User: The site in question features a phenylalanine on a loop near the C-terminus of biotin--[acetyl-CoA-carboxylase] ligase from Kaistella. The binder is a 72-residue minibinder.

Target: MMRLCYLRECSSTHDEIEKFISADTLDIQAVFTFNQTKGKGQYGNTWESSERLSLAYSVAVPEELIKLPNHIFNFHTAEVLADFLANLTNHVPEIKWPNDIIINKKKISGILIEKRIIKSRSYFLIGIGLNVLEENFSHLPKAGSLLTQTGLRFDLESLTHSLHDYLVENLIKPVSEKWVMQNLNRRLFRKNLISVFEIGQSRQNGIIKKVDEDGFLWVELEKDGLQKFFHKEITLLY

Starting binder: MSKDSKRLIAEARKMFGDELESVEVESKPRHYEIHVKKRDGVEIIKNLPKLNPTPDEDEEALLRRARILFGR

Predicted structure:
């Protein structure tokens, strides 16, 4: 039994989705709201939004339906979302490693994925925040919305149902690890461009070369040469 | 159980403190699989990639990546 459930308001769709899971089946459950009051991002960040300007969506996918290793599935999820947005907007989304979706140099979506055991079954819990109609980003200069980055106004309810259908269909399709990694590396934000990086308290120029099969970012640094990084060990300044 | 798996278990106990019911670490060829069960019933599985696919990594680097992985 597959469900897409609307919540008029909630603190976090990522926390609320557990209430909707039935471990009797392999059905995919999802919840969404346009009024999330305590939205979560990676690394202790918050996802702030005005009512009915952004989408907060969470989906629980039984692990049994997924054949990819966890970190590969995380990249695949970002690629599927980027493909949906490309088809929707006729723009070219990029992926800022590890999980940010960028259109025209602004983050329009963030993805949070966790594997949890719920009622004795393992799930990928996928949380997606998507800025749709928001225009005021004075406090978040690197954030944007579908409206600010594409000029297109989408109906939130229709967009959410289309996103849900696309995700459900495409996340469970068989795909090779090699294809996922090649596809990620073709759409990396600022790949092969000279950029400034901060490592610890030091800055240097470098060039993003690739994300490897273990999920590390490889950067050719001016002073330190070719190095690989785990998330938060390096900051791209752009 | 490897030295690094024991280090990860100890770090998880430190990170979660009184919230922690149990932690298990399984060493796989390219990552550690870390299963945390919290007292409130939440069960989380995280995969920490190995920096080098050898048994021992630098301890501080390993534990720093583990803290990042769990948002600590």
């Amino acid at each position: 039994m597959m469900r897409l459930c609307y919540l008029r308001e909630c603190s976090s769709t990522h926390d609320e989705i557990e209430k909707f899971i039935s471990a009797d089946t392999l059905d995919i459950q999802a919840v969404f709201t346009f009024n999330q009051t305590k939205g979560k991002g990676q690394y202790g960040n918050t996802w702030e939004s005005s009512e009915r300007l952004s989408l907060a969506y969470s989906v629980a996918v039984p692990e049994e339906l997924i054949k990819l290793p966890n970190h590969i599935f995380n990249f695949h999820t970002a690629e599927v979302l980027a493909d949906f947005l490309a088809n929707l907007t006729n723009h070219v989304p990029e992926i800022k490693w590890p999980n940010d979706i960028i259109i025209n140099k602004k983050k329009i979506s963030g993805i949070l994925i966790e594997k949890r055991i719920i009622k004795s079954r393992s799930y990928f819990l996928i949380g997606i925040g998507l800025n749709v109609l928001e225009e005021n980003f004075s406090h978040l200069p690197k954030a944007g919305s579908l409206l600010t980055q594409t000029g297109l106004r989408f109906d939130l309810e229709s967009l959410t149902h289309s996103l849900h259908d696309y995700l459900v269909e495409n996340l469970i399709k068989p795909v090779s690890e090699k294809w996922v990694m090649q596809n990620l590396n073709r759409r990396l934000f600022r790949k092969n461009l000279i950029s400034v990086f901060e490592i610890g308290q030091s800055r240097q120029n470098g060039i993003i070369k690739k994300v490897d099969e273990d999920g590390f970012l490889w950067v050719e640094l001016e002073k330190d040469g070719l190095q690989k990084f785990f998330h938060k060990e390096i900051t791209l300044l752009y | 159980m490897s030295k690094d798996s024991k280090r990860l278990i100890a770090e998880a106990r430190k990170m979660f403190g009184d919230e922690l019911e149990s932690v298990e670490v399984e060493s796989k060829p390219r990552h550690y699989e870390i299963h945390v069960k919290k007292r409130d019933g939440v069960e989380i599985i995280k995969n920490l990639p190995k920096l080098n696919p050898t048994p021992d990594e630098d301890e501080e680097a390993l534990l720093r990546r583990a803290r990042i992985l769990f948002g600590r």

How do they meet?

Advisor: That residue, the target's Phe230, lies against the binder's third strand and second helix. The same strand pairs with the target's backbone at Lys115 and Ile117. All structures and binding outcomes here come from computational prediction, not measurement. Each mutant is compared with the parent, the best design so far.

User: The binder's Asn47, in the third strand, rests against the target's Asn70. What does N47D do?

Advisor: Predicted affinity rises sharply, and this mutant becomes the parent. Asp47 keeps the packing and adds a hydrogen bond to Asn70. A carboxylate is a strong acceptor, which probably suits the target's amide.

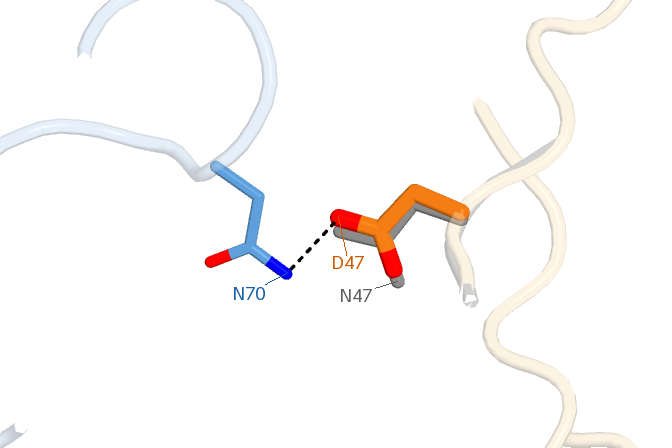
N47D beside the target's Asn70, with the old side chain gray, the new one orange and target residues blue. In every panel, a dashed line is a polar contact in that particular model; the discussion ignores those that don't recur across predictions.

User: Asp47 now packs and hydrogen-bonds there. What about D47S?

Advisor: The predicted effect is strongly negative, so Asp47 stays. Serine still hydrogen-bonds to Asn70 but loses the packing. A hydrogen bond alone seems insufficient, and aspartate's reach or charge may matter too.

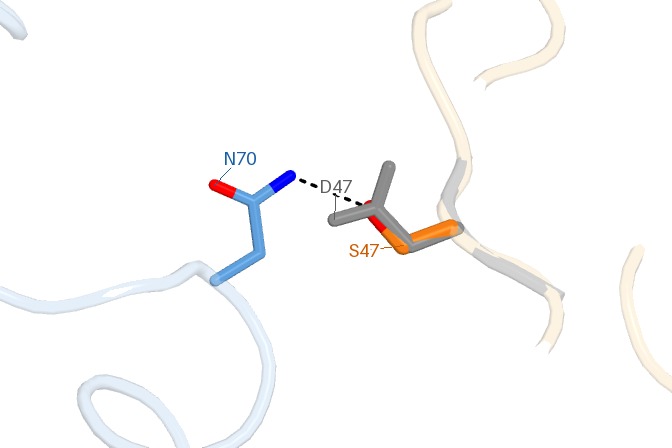
D47S with the target's Asn70.

User: His35, in the binder's second strand, grazes the target's Ile117. How does H35R fare?

Advisor: Predicted affinity is essentially unchanged, and the swap is not kept. Arginine makes the same glancing contact, suggesting a peripheral position.

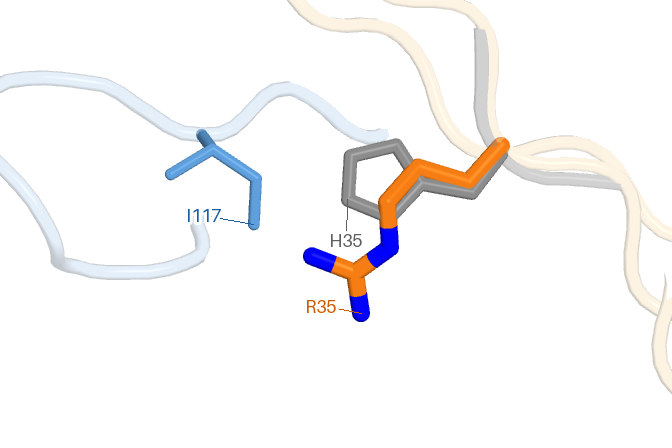
H35R near the target's Ile117.

User: Val42, in the third strand, just brushes the target's Arg116. And V42I?

Advisor: It is level with the parent by the score, so valine remains. Isoleucine's extra carbon leaves the contact marginal.

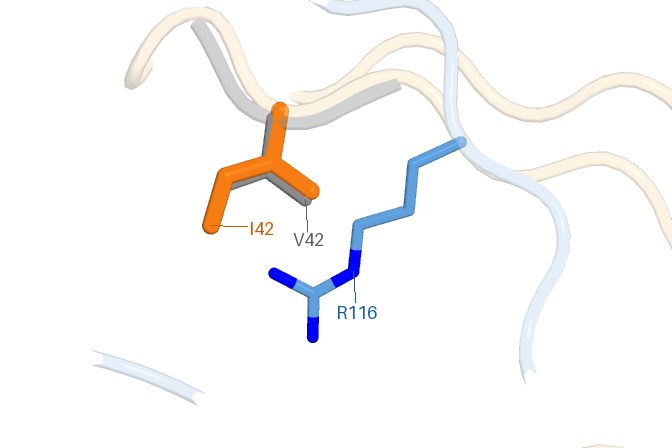
V42I near the target's Arg116.

User: Next door, the binder's Glu43 pairs backbones with the target's Ile117 and packs against it. What happens with E43Y?

Advisor: The modelled interface improves, and Tyr43 is carried forward. It makes the same backbone hydrogen bond and packs on the same residue, so the contacts don't explain the gain. An uncharged side chain may simply sit more comfortably beside a hydrophobic isoleucine.

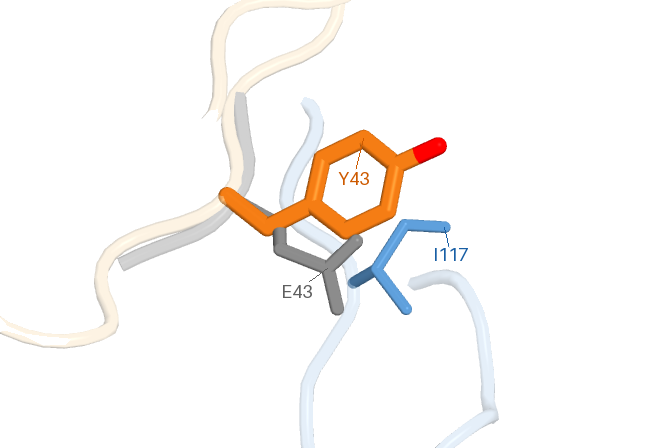
E43Y with the target's Ile117.

User: Arg30, on a binder loop, forms a salt bridge with the target's Asp214. What about R30I?

Advisor: Predicted affinity falls steeply, and Arg30 stays. The mutant cannot be placed reliably on the target. Isoleucine has no charge to offer this acidic loop, so losing the salt bridge is the likely cause.

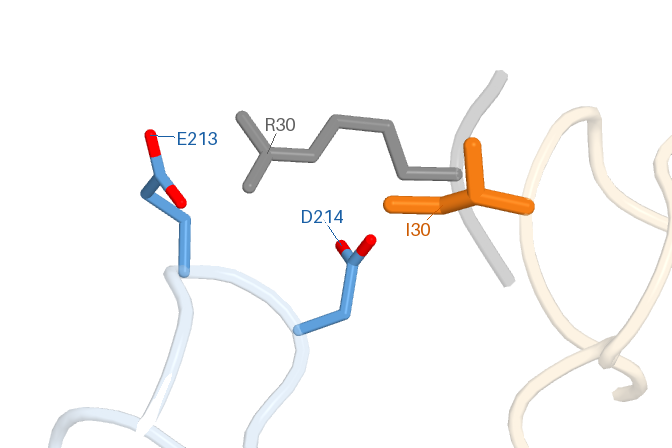
R30I with the target's Glu213 and Asp214.

User: Leu69, in the second helix, only skims the target's Phe230 in this parent. How does L69V do?

Advisor: It is inferior by the score and is dropped. Val69 does pack on Phe230, but the binder's Leu48 loses its own contact with that ring. The shorter, beta-branched valine, less suited to helices, may shift the surrounding packing.

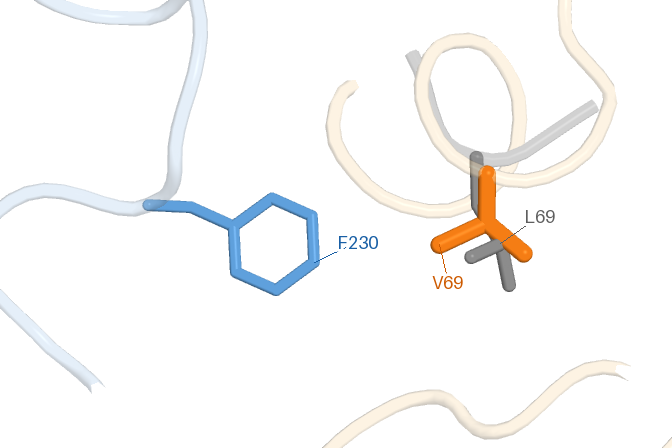
L69V with the target's Phe230.

User: The binder's Pro49, in the third strand, lies against the target's Phe216 and Phe230. What does P49A give?

Advisor: A large decrease in predicted affinity, so proline is retained. The binding position becomes uncertain. Proline's compact ring plausibly fits both aromatics while stiffening the backbone, and alanine offers less surface and less rigidity.

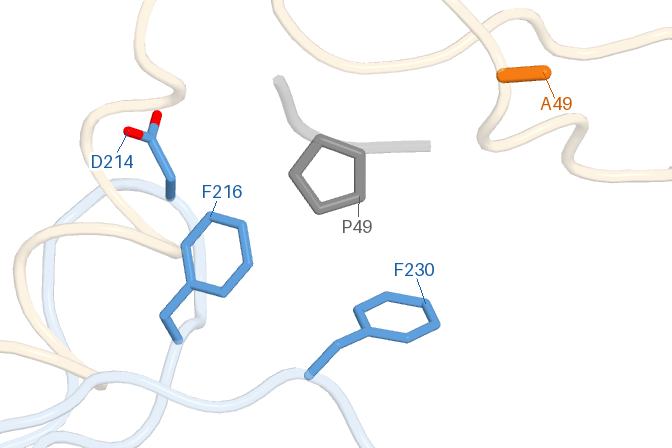
P49A laid onto the parent's pose, with the target's Asp214, Phe216 and Phe230.

User: Leu51, in the following loop, packs on the target's Phe216, and its backbone hydrogen-bonds to the target's Lys228. And L51E?

Advisor: The modelled interface deteriorates badly, and Leu51 stays. No dependable pose emerges. Despite the nearby lysine, this spot appears to need a hydrophobic side chain to cover the phenylalanine.

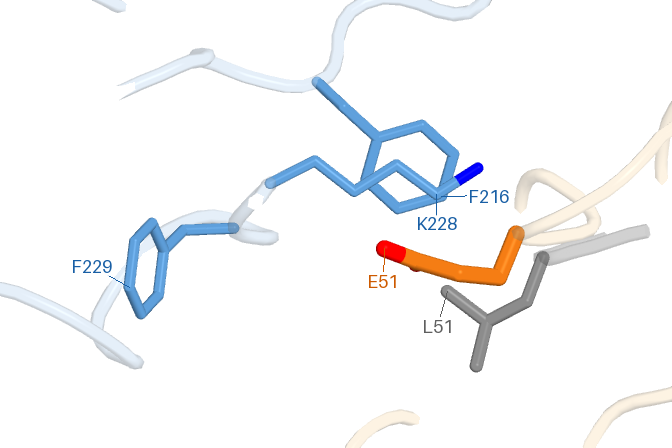
L51E laid onto the parent's pose, with the target's Phe216, Lys228 and Phe229.

User: Ile45, in the third strand, pairs backbones with the target's Lys115 and packs on both Lys115 and Ile117. What about I45Q?

Advisor: Predicted affinity drops a long way, so isoleucine remains. Gln45 preserves both interactions with Lys115 but loses Ile117. Elsewhere, the salt bridge from the binder's Arg64 to the target's Glu233 disappears. Isoleucine's branched, nonpolar side chain may help seat the whole binder.

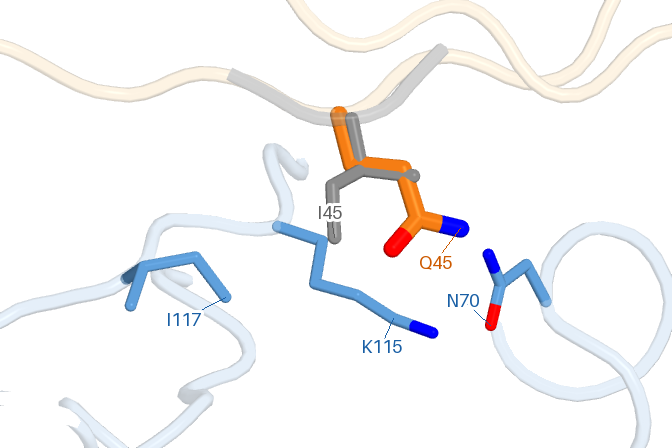
I45Q with the target's Asn70, Lys115 and Ile117.

User: Glu33, in the second strand, has no consistent contact with the target. What does E33L do?

Advisor: The predicted effect is neutral, and the parent stands. Leucine reaches the target's Asn70 only faintly, apparently too little to matter.

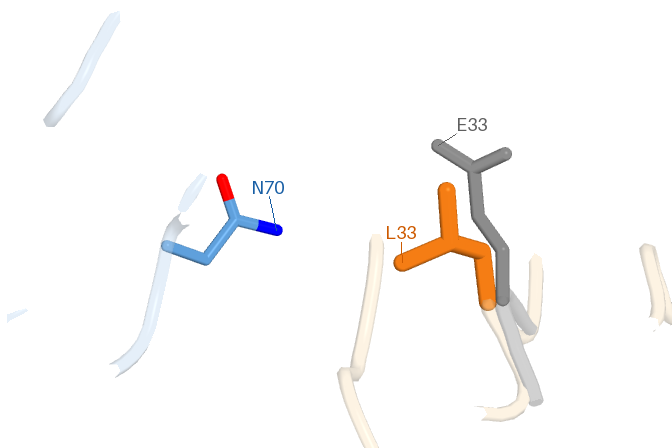
E33L near the target's Asn70.

User: The binder's C-terminal Arg72 makes slight contact with the target's Lys232. How about R72D?

Advisor: Predicted affinity increases, making this the new parent. Asp72 forms a salt bridge with Lys232, and it hydrogen-bonds to and packs against the target's His231. Reversing the charge probably turns repulsion into attraction.

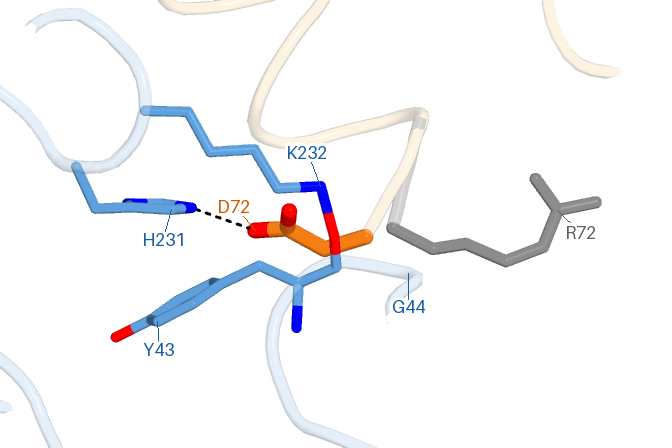
R72D with the target's Tyr43, Gly44, His231 and Lys232.

User: Back at Pro49, still against the target's Phe216 and Phe230, what happens with P49Y?

Advisor: The mutant is far inferior by the score, and Pro49 stays. Its placement on the target is unreliable. Tyrosine may be too bulky for the space. Since alanine also fares poorly, proline's particular shape or backbone constraint seems to be what counts.

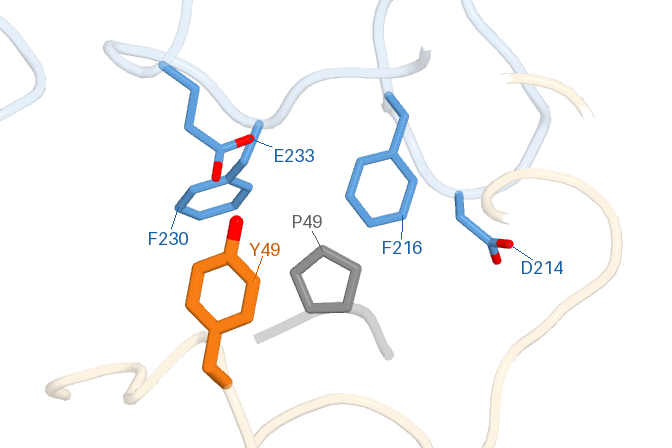
P49Y laid onto the parent's pose, with the target's Asp214, Phe216, Phe230 and Glu233.

User: Ile68, in the second helix, packs against the target's Phe230, His231 and Lys232. And I68D?

Advisor: The predicted effect is heavily negative, so Ile68 is kept. The model settles on no clear binding arrangement. Aspartate probably strips hydrophobic cover from Phe230 and puts a charge where it is hard to solvate, a cost the neighbouring lysine does not seem to repay.

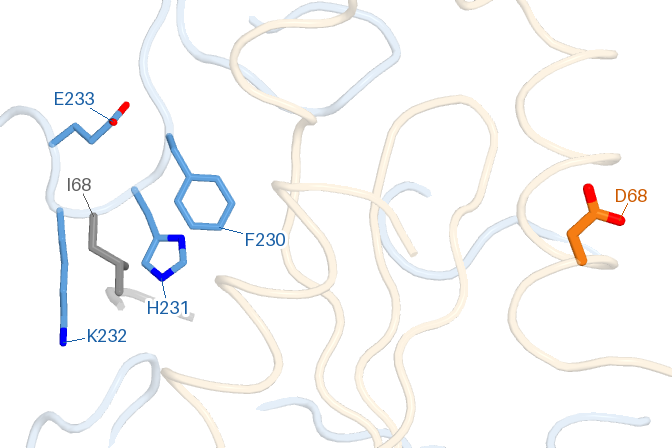
I68D laid onto the parent's pose, with the target's Phe230, His231, Lys232 and Glu233.

User: The binder's Tyr43 has its backbone bond and packing with the target's Ile117. What does Y43Q do?

Advisor: Predicted affinity holds about steady, and tyrosine remains in the parent. Glutamine makes the same contacts. The earlier gain therefore more likely reflects removing glutamate's negative charge than adding an aromatic ring.

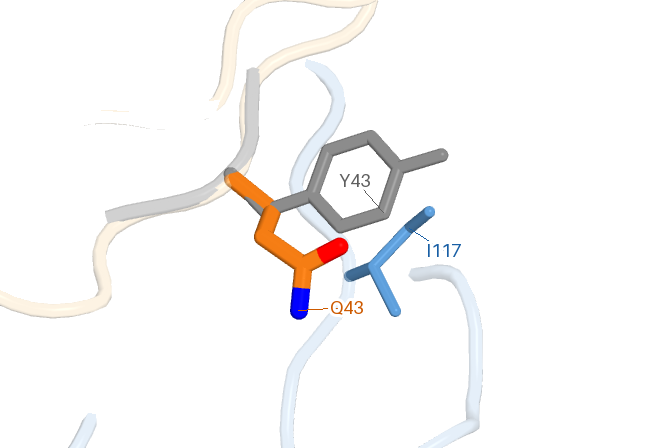
Y43Q with the target's Ile117.

User: Which design comes out best overall?

Advisor: The one carrying E43Y/N47D/R72D. Its predicted affinity is far above that of the start, and its interface is modelled with confidence.

Final binder: MSKDSKRLIAEARKMFGDELESVEVESKPRHYEIHVKKRDGVYIIKDLPKLNPTPDEDEEALLRRARILFGD

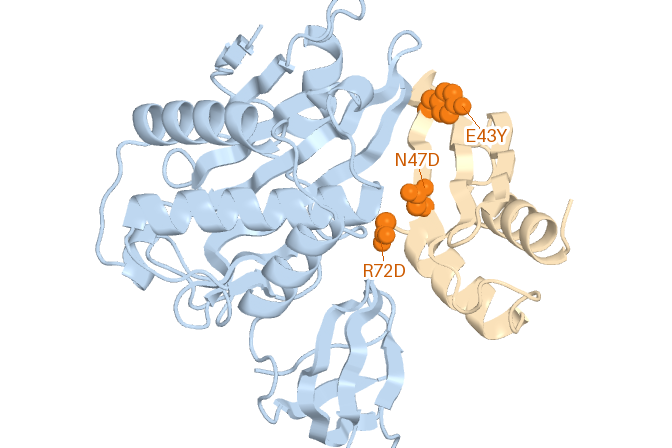
The final complex, with the target pale blue, the binder pale orange and the side chains that differ from the start as orange spheres.

User: So what does this target want from a binder?

Advisor: The predictions favor a close nonpolar fit around the target's Phe216 and Phe230, supplied by the binder's Pro49, Leu51 and Ile68. Leu48 and Arg65 also pack on Phe230, and leucine is preferred to valine at binder position 69.

They also favor a strand paired with the target's Lys115 and Ile117, with hydrophobic isoleucine at binder position 45 and an uncharged residue, tyrosine or glutamine, at 43.

Around these, the models prefer matched polar partners: the binder's Arg30 for the target's Asp214, Asp47 for Asn70, and Asp72 for His231 and Lys232. The binder's Arg64 also bridges to the target's Glu233, though no swap tests it directly. The swaps tried at binder positions 33, 35 and 42 make little predicted difference.

By these predictions, a binder should avoid acids at its positions 51 and 68, a polar replacement for Ile45, serine at 47, loss of the positive charge at 30, and either shrinking or enlarging Pro49.